The target is a phage major tail protein of the TP901-1 family, from Carnobacteriaceae.

Target sequence: MTVQPIEGKKVVYLVQATNAAKGTKALLPGFQTEGTWTREHEALDEQTKSGRILGYGAKTETFELTLYSAPGDGGQEVITDAYDNEGQVKVWRVELSENSDGSYPARFGYSIIQSVAISDADSFAELTVTLPVIGITQPGTLADIPEELLNLALYGFEKPGEKTGELGATQPE

Starting binder sequence: SKSRRSLDERDKVRDPEAHKRLIRKMLGEDIPDEDLEFDTQLEFYAAFFRLAVRRKGIKNQKELGEWLKQQ

Predicted starting complex, target first:
């Protein structure tokens, strides 16, 4: 017996080479089946005569992605090229919950590629990627998200009254 | 002109016939050419996922990943 949890918000990660020409759009690396954004403070811990005092230290942020990549995936190539060349990548974490003005909330940062684990296959390769952020991410918004990406990332989410009938039924006109 | 002045070179599907064979191998040999129209990797991923939903009953990207892992 399986209980279906309520799905969380939809997130997609986009990447771009730091040497991409101005006006070049960011790329979707593979099917992204898991993504983690970890934000941490170091804890400053002091023992005094009056007791223990705790405070905030340096911030760190890391992205971790699991993705399945078809041959010739440009987004994957951005990642693996950066690893091989000891370079940086631009990363956007995009929340696909549209703002009232049609934009999408996002976080942006430069990352290195600390690790890439690749499972070889004749079909889709599984990549597990660790991307520490240089400094911290900056909040912002994105517009111009391709319709194909929205359709891919938001598949299965239904708003109240959007459809009628059982799952998989043809929608009446 | 019908030229697709699309995206930079990294976003294009470089071997469309290999991608069509991949979809048919994994999701069904009887998938018609009309369902296999794509020029970019994003369009390919969108097509693949749509067909995976239809042919394998996959409901979301987590299930897709679990299914792909078994292939």
């Amino acid at each position: 017996m399986t209980v279906q949890p309520i799905e969380g918000k939809k997130v997609v990660y986009l990447v771009q080479a730091t040497n991409a020409a101005k006006g070049t759009k960011a790329l979707l690396p593979g099917f992204q089946t898991e993504g983690t954004w970890t934000r941490e403070h170091e804890a400053l811990d002091e023992q005094t005569k009056s007791g223990r005092i705790l405070g905030y230290g340096a911030k760190t942020e890391t992205f971790e992605l699991t993705l399945y990549s078809a041959p010739g995936d440009g987004g994957q190539e951005v990642i693996t090229d950066a690893y091989d060349n000891e370079g940086q990548v631009k990363v956007w974490r995009v929340e696909l919950s549209e703002n009232s003005d049609g934009s999408y909330p996002a976080r942006f940062g430069y990352s290195i590629i600390q690790s890439v684990a690749i499972s070889d296959a004749d079909s889709f390769a599984e990549l597990t990627v660790t991307l520490p952020v240089i400094g911290i991410t900056q909040p912002g918004t994105l517009a111009d998200i391709p319709e194909e990406l929205l359709n891919l990332a938001l598949y299965g989410f239904e708003k109240p009254g959007e459809k009628t009938g059982e799952l998989g039924a043809t929608q009446p006109e | 002109s019908k030229s697709r002045r699309s995206l930079d070179e990294r976003d294009k599907v470089r071997d469309p016939e290999a991608h069509k064979r991949l979809i048919r191998k994994m999701l069904g040999e009887d998938i018609p050419d009309e369902d296999l129209e794509f020029d970019t990797q994003l369009e390919f991923y969108a097509a693949f996922f749509r067909l995976a939903v239809r042919r394998k009953g996959i409901k979301n990207q987590k299930e897709l990943g679990e299914w792909l892992k078994q292939q």

Every structure and outcome here comes from a computer prediction, with nothing measured in the lab.

What do the binder mutations M to F at position 26 and K to R at position 59 do to affinity?

Result: Predicted affinity increases, and this design becomes the baseline. In helix 1, F26 rests against target S123 and F124 as methionine did, and its ring may suit the aromatic neighbour better. Loop residue 59 only grazes target Y155 either way. Binder K25 and K62 gain salt bridges to target D122 and E34. Neither mutation can be credited alone.

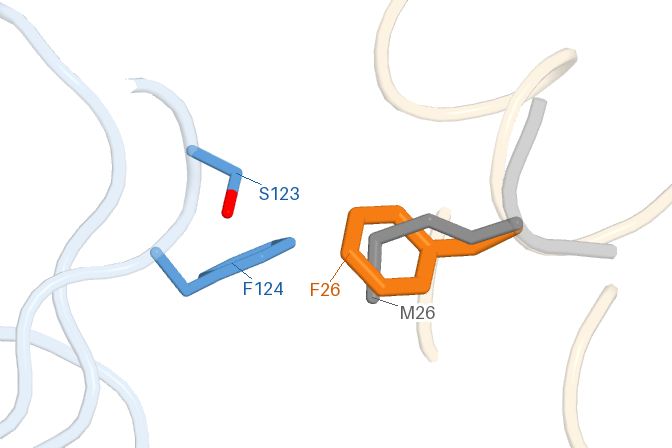
M to F at position 26 beside target S123 and F124, with the old side chain gray, the new one orange and target residues blue. Throughout, dashed lines are the polar contacts of just the one model drawn; a bond that most other predictions lack is treated as absent in the text.

How do R to M at position 10 and F to Y at position 48 alter recognition of the target?

Result: Modelled recognition worsens, so the baseline stays. Loop residue R10 lies against target L27, G74 and V78, whereas methionine finds no stable partner. In helix 2, Y48 keeps the contacts with target F31 and F124, but brings a hydroxyl that may be unwelcome on this nonpolar patch.

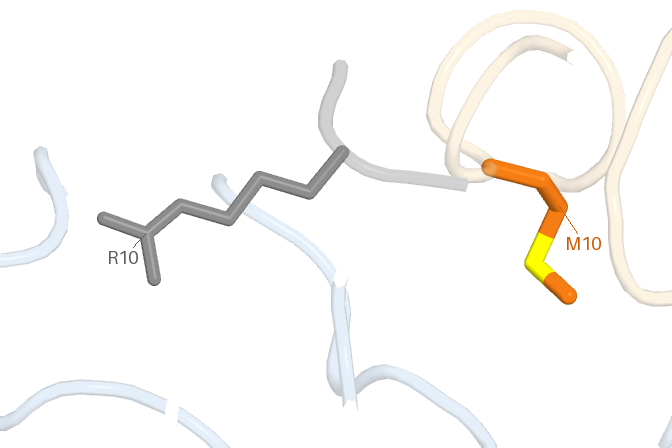
R to M at position 10, with the old binder overlaid on the new pose and no target residue near enough to draw.

Is the target held less tightly after F to L at position 44 and K to W at position 69?

Result: Yes, much less tightly in the prediction, and both are discarded. In the baseline, F44 of helix 2 meets target A70 and F124, and K69 of helix 3 meets target Y68. The mutant cannot be placed reliably, so contacts cannot say whether the lost ring or the bulky tryptophan matters more.

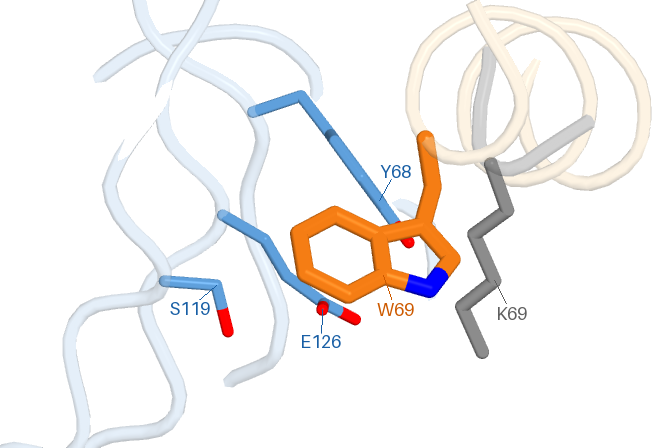
K to W at position 69, with target Y68, S119 and E126.

With R to K at position 10 and F to W at position 48, how does the binder compare with the baseline?

Result: It is predicted to bind far worse and is set aside. K10 keeps target L27 and forms a salt bridge with D81, but loses V78. W48 still touches target F31 and F124, while binder F26 loses F124. The larger ring may crowd this aromatic cluster.

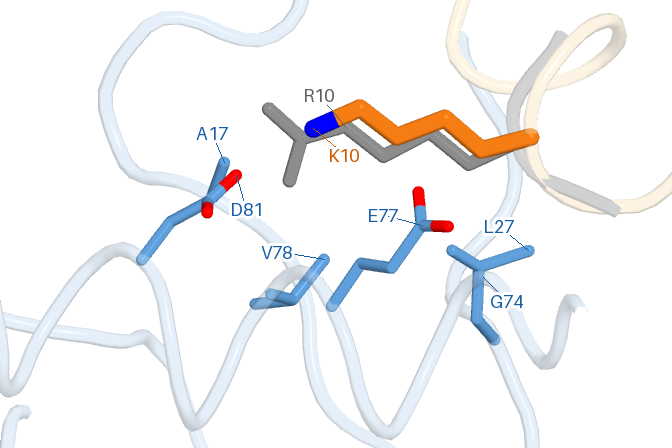
R to K at position 10, with target A17, L27, G74, E77, V78 and D81.

What effect do F to H at position 26 and F to E at position 48 have on affinity?

Result: Computed affinity drops sharply, and the baseline stands. Both phenylalanines normally touch target F124, and no dependable binding arrangement emerges without them. A polar ring and an acid are probably poor substitutes on a greasy surface.

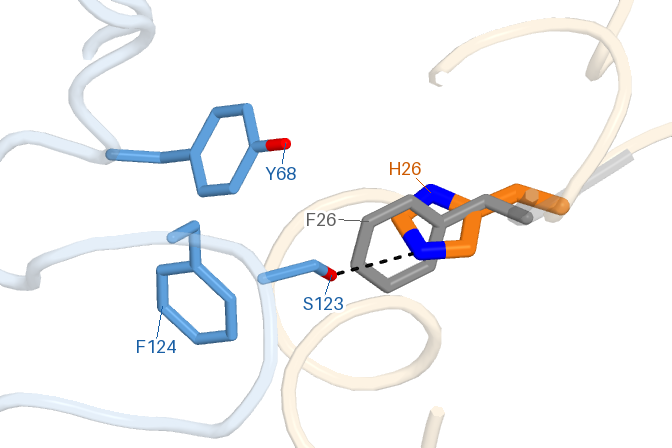
F to H at position 26, with target Y68, S123 and F124.

How does recognition change with R to G at position 10 and F to M at position 44?

Result: Predicted recognition worsens, and neither is kept. Glycine has no side chain to reach target L27 or V78. M44 only brushes target A70 and no longer reaches F124. Either loss of nonpolar contact could account for the decline.

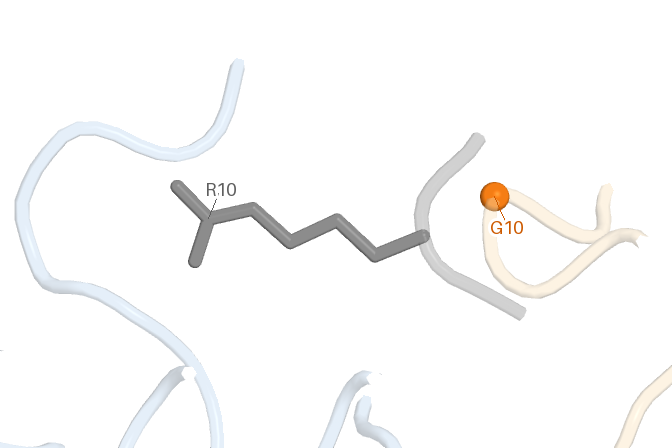
R to G at position 10, with the old binder overlaid on the new pose and no target residue within drawing range.

Does the grip loosen with T to N at position 40 and L to D at position 42?

Result: Yes, the modelled grip is far weaker, so the baseline remains. Loop position 40 goes from no lasting contact to skimming target K25. In helix 2, L42 sits against target P146, E148 and L149. Aspartate retains only L149 and gains a salt bridge to target K25, which seems poor compensation for the lost packing.

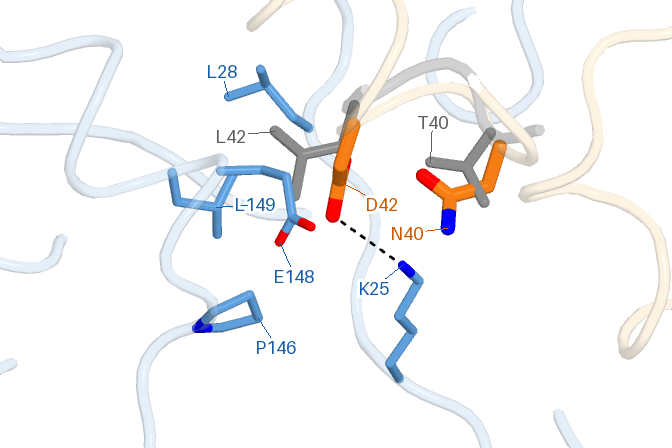
L to D at position 42 and T to N at position 40, with target K25, L28, P146, E148 and L149.

How does a design with R to K at position 14 and L to E at position 42 measure up to the baseline?

Result: Its predicted binding is worse, and it is dropped. In the loop, K14 preserves the salt bridge to target E77. E42 pairs with target K25 and touches L28, but loses P146 and L149 and brings its charge close to the acidic E148. Again, an acid appears to suit this spot less well than leucine.

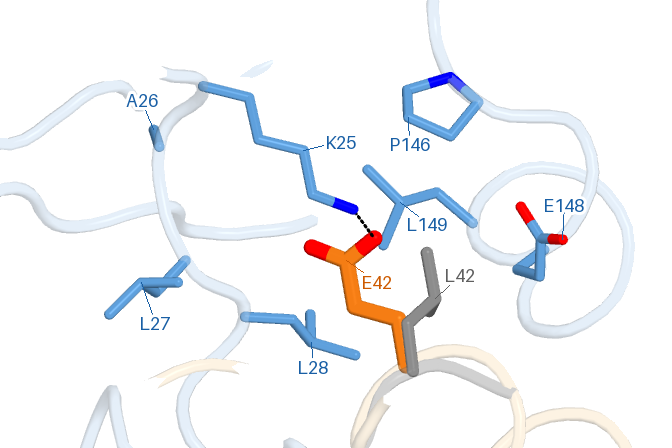
L to E at position 42, with target K25, A26, L27, L28, P146, E148 and L149.

What happens to affinity with A to M at position 46 and L to V at position 68?

Result: Predicted affinity falls steeply, leaving the baseline in place. In helix 2, M46 exchanges alanine's contact with target E148 for N151, L152 and L167. In helix 3, the shorter V68 keeps target F124 but loses target Y68. That lost contact or crowding by methionine may outweigh the new contacts.

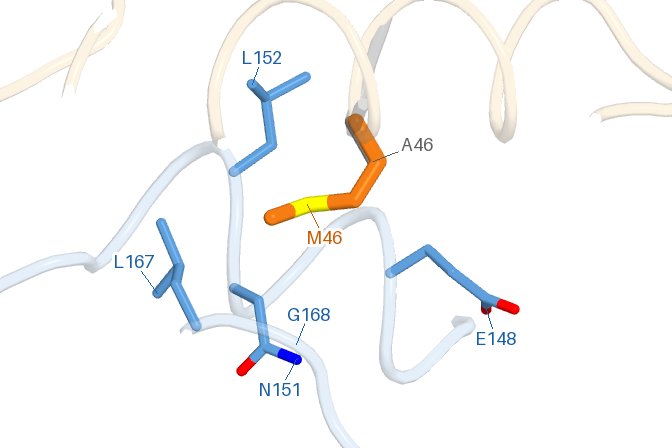
A to M at position 46, with target E148, N151, L152, L167 and G168.

How is recognition affected by R to Y at position 54 and L to F at position 64?

Result: Computed recognition is much worse, and neither carries forward. Tyrosine in helix 2 gives up the salt bridge from R54 to target E166. In helix 3, F64 touches target F31 as leucine did, but the binder shifts and its F48 loses F31. The added bulk may disturb the packing there.

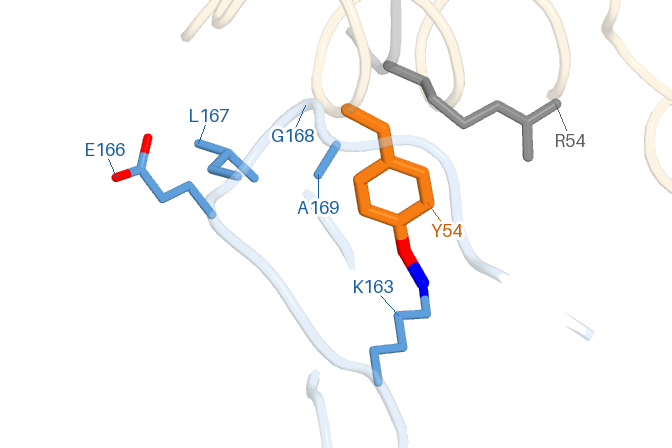
R to Y at position 54, with target K163, E166, L167, G168 and A169.

Is binding less tight after S to T at position 6 and R to K at position 59?

Result: No, it is predicted to be about equally tight, and the baseline is retained. Loop residue T6 keeps a backbone hydrogen bond to target K25 and trades the one to G23 for packing against G23 and T24. Position 59 still hardly meets target Y155. The salt bridges from binder K25 and R54 both disappear, suggesting that neither is essential.

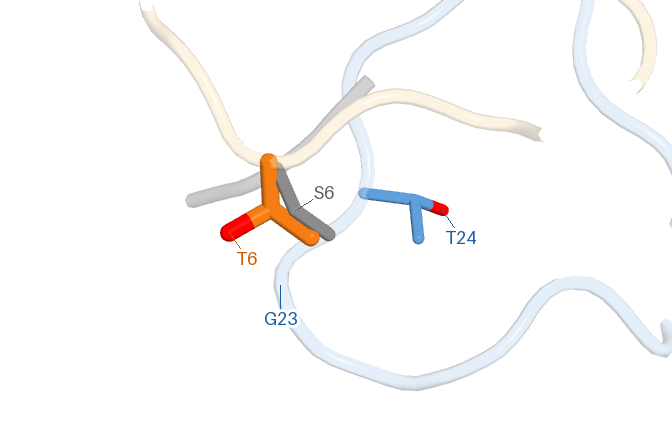
S to T at position 6, with target G23 and T24.

Following R to K at position 10 and L to V at position 42, how does the binder fare against the baseline?

Result: It binds worse in the model and is not adopted. K10 holds target L27 but loses G74 and V78. V42 keeps target E148 and L149 and swaps P146 for L28. Both mutations preserve chemical character, so length and shape probably matter at one or both sites.

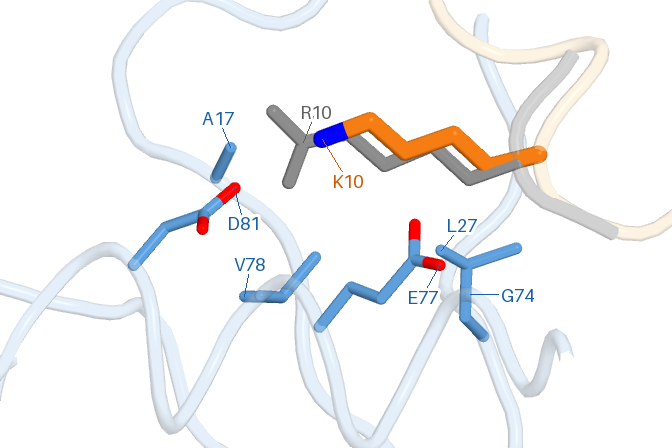
R to K at position 10, with target A17, L27, G74, E77, V78 and D81.

How does affinity respond to L to D at position 7 and Q to M at position 41?

Result: Predicted affinity rises, making this the new baseline. Loop residue L7 only skims target T24 and K25, while D7 settles against A20 and T24. In helix 2, M41 replaces hydrogen bonds to the backbone of target P71 and G72 with packing on G72 and D73. The binder shifts, and its H19 now bonds to the P71 backbone. The gain may come from this reseating as a whole.

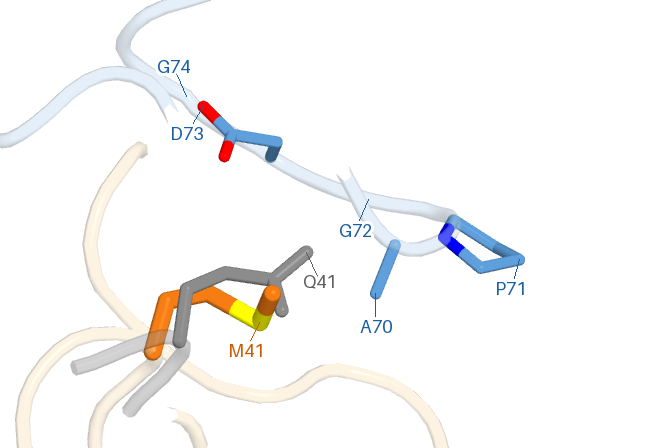
Q to M at position 41, with target A70, P71, G72, D73 and G74.

What do R to K at position 14 and Y to K at position 45 mean for recognition?

Result: Modelled recognition improves, and both join the baseline. K14 lets go of target E77. In helix 2, Y45 lies against target G30, F31, A70, D73 and L152, hydrogen bonding to A70 and D73. K45 keeps G30, F31 and L152, bonds to the L28 backbone and forms a salt bridge with D73. Lysine plausibly suits a nonpolar patch with an acid beside it, though the binder also shifts, bringing its D8 onto target T24 and L27.

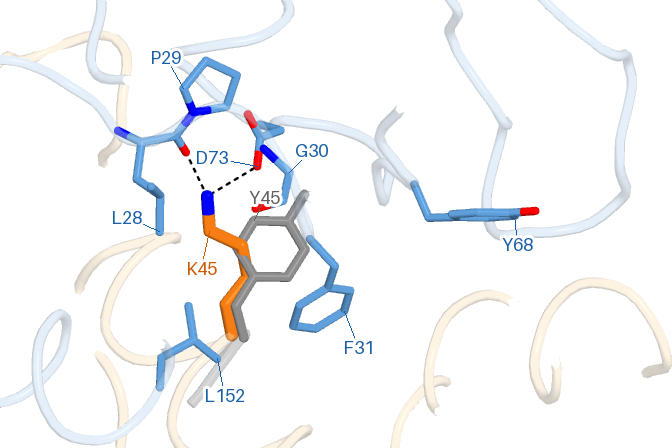
Y to K at position 45, with target L28, P29, G30, F31, Y68, D73 and L152.

Is the target bound less tightly after S to T at position 6 and K to Y at position 45?

Result: Yes, predicted binding weakens, so the baseline holds. T6 loses the backbone bond to target K25, and binder D8 leaves target T24 and L27. Y45 regains target A70 but gives up the L28 bond and turns the D73 salt bridge back into a hydrogen bond. Since threonine appeared tolerated earlier, losing the lysine is the likelier cause, though it is not tested alone.

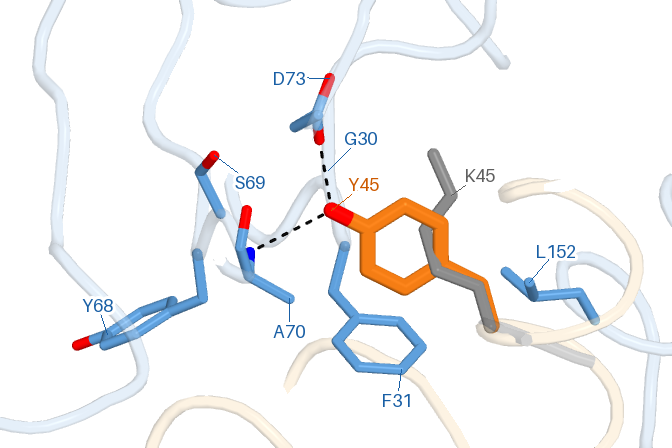
K to Y at position 45, with target G30, F31, Y68, S69, A70, D73 and L152.

The best design overall carries D7, K14, F26, M41, K45 and R59. It is predicted to bind far better than the start, with a confidently modelled interface.

Final binder sequence: SKSRRSDDERDKVKDPEAHKRLIRKFLGEDIPDEDLEFDTMLEFKAAFFRLAVRRKGIRNQKELGEWLKQQ

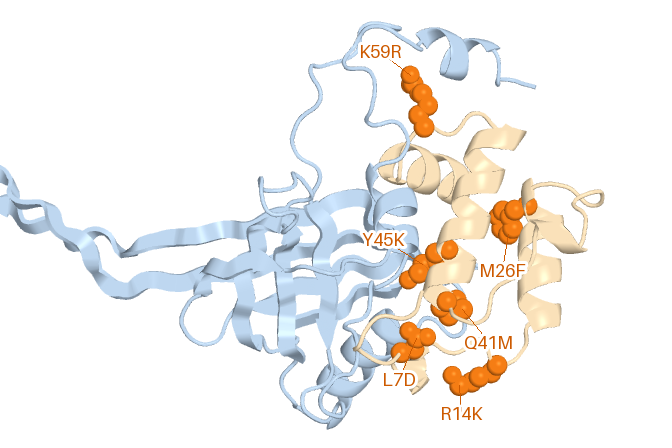
The final complex, with the target pale blue, the binder pale orange and side chains that differ from the start as orange spheres.

For this target, the predictions favor a nonpolar core covering its F31, A70 and F124, supplied by phenylalanines at binder positions 26, 44 and 48 and leucines at 64 and 68. They also favor leucine at 42 against target P146 and L149, a small residue at 46, and methionine at 41 over target G72 and D73, alongside aspartate at 7 near target K25. Two long, basic side chains combine packing with a salt bridge: binder R10 meets target L27, V78 and D81, and binder K45 meets target F31, L152 and D73.

Because the mutations come in pairs, these single-position preferences are inferences. The predictions argue against replacing R10, putting acids at 42 or 48, changing the size or polarity of the side chains at 44, 48, 64 and 68, and trading nonpolar packing for a salt bridge.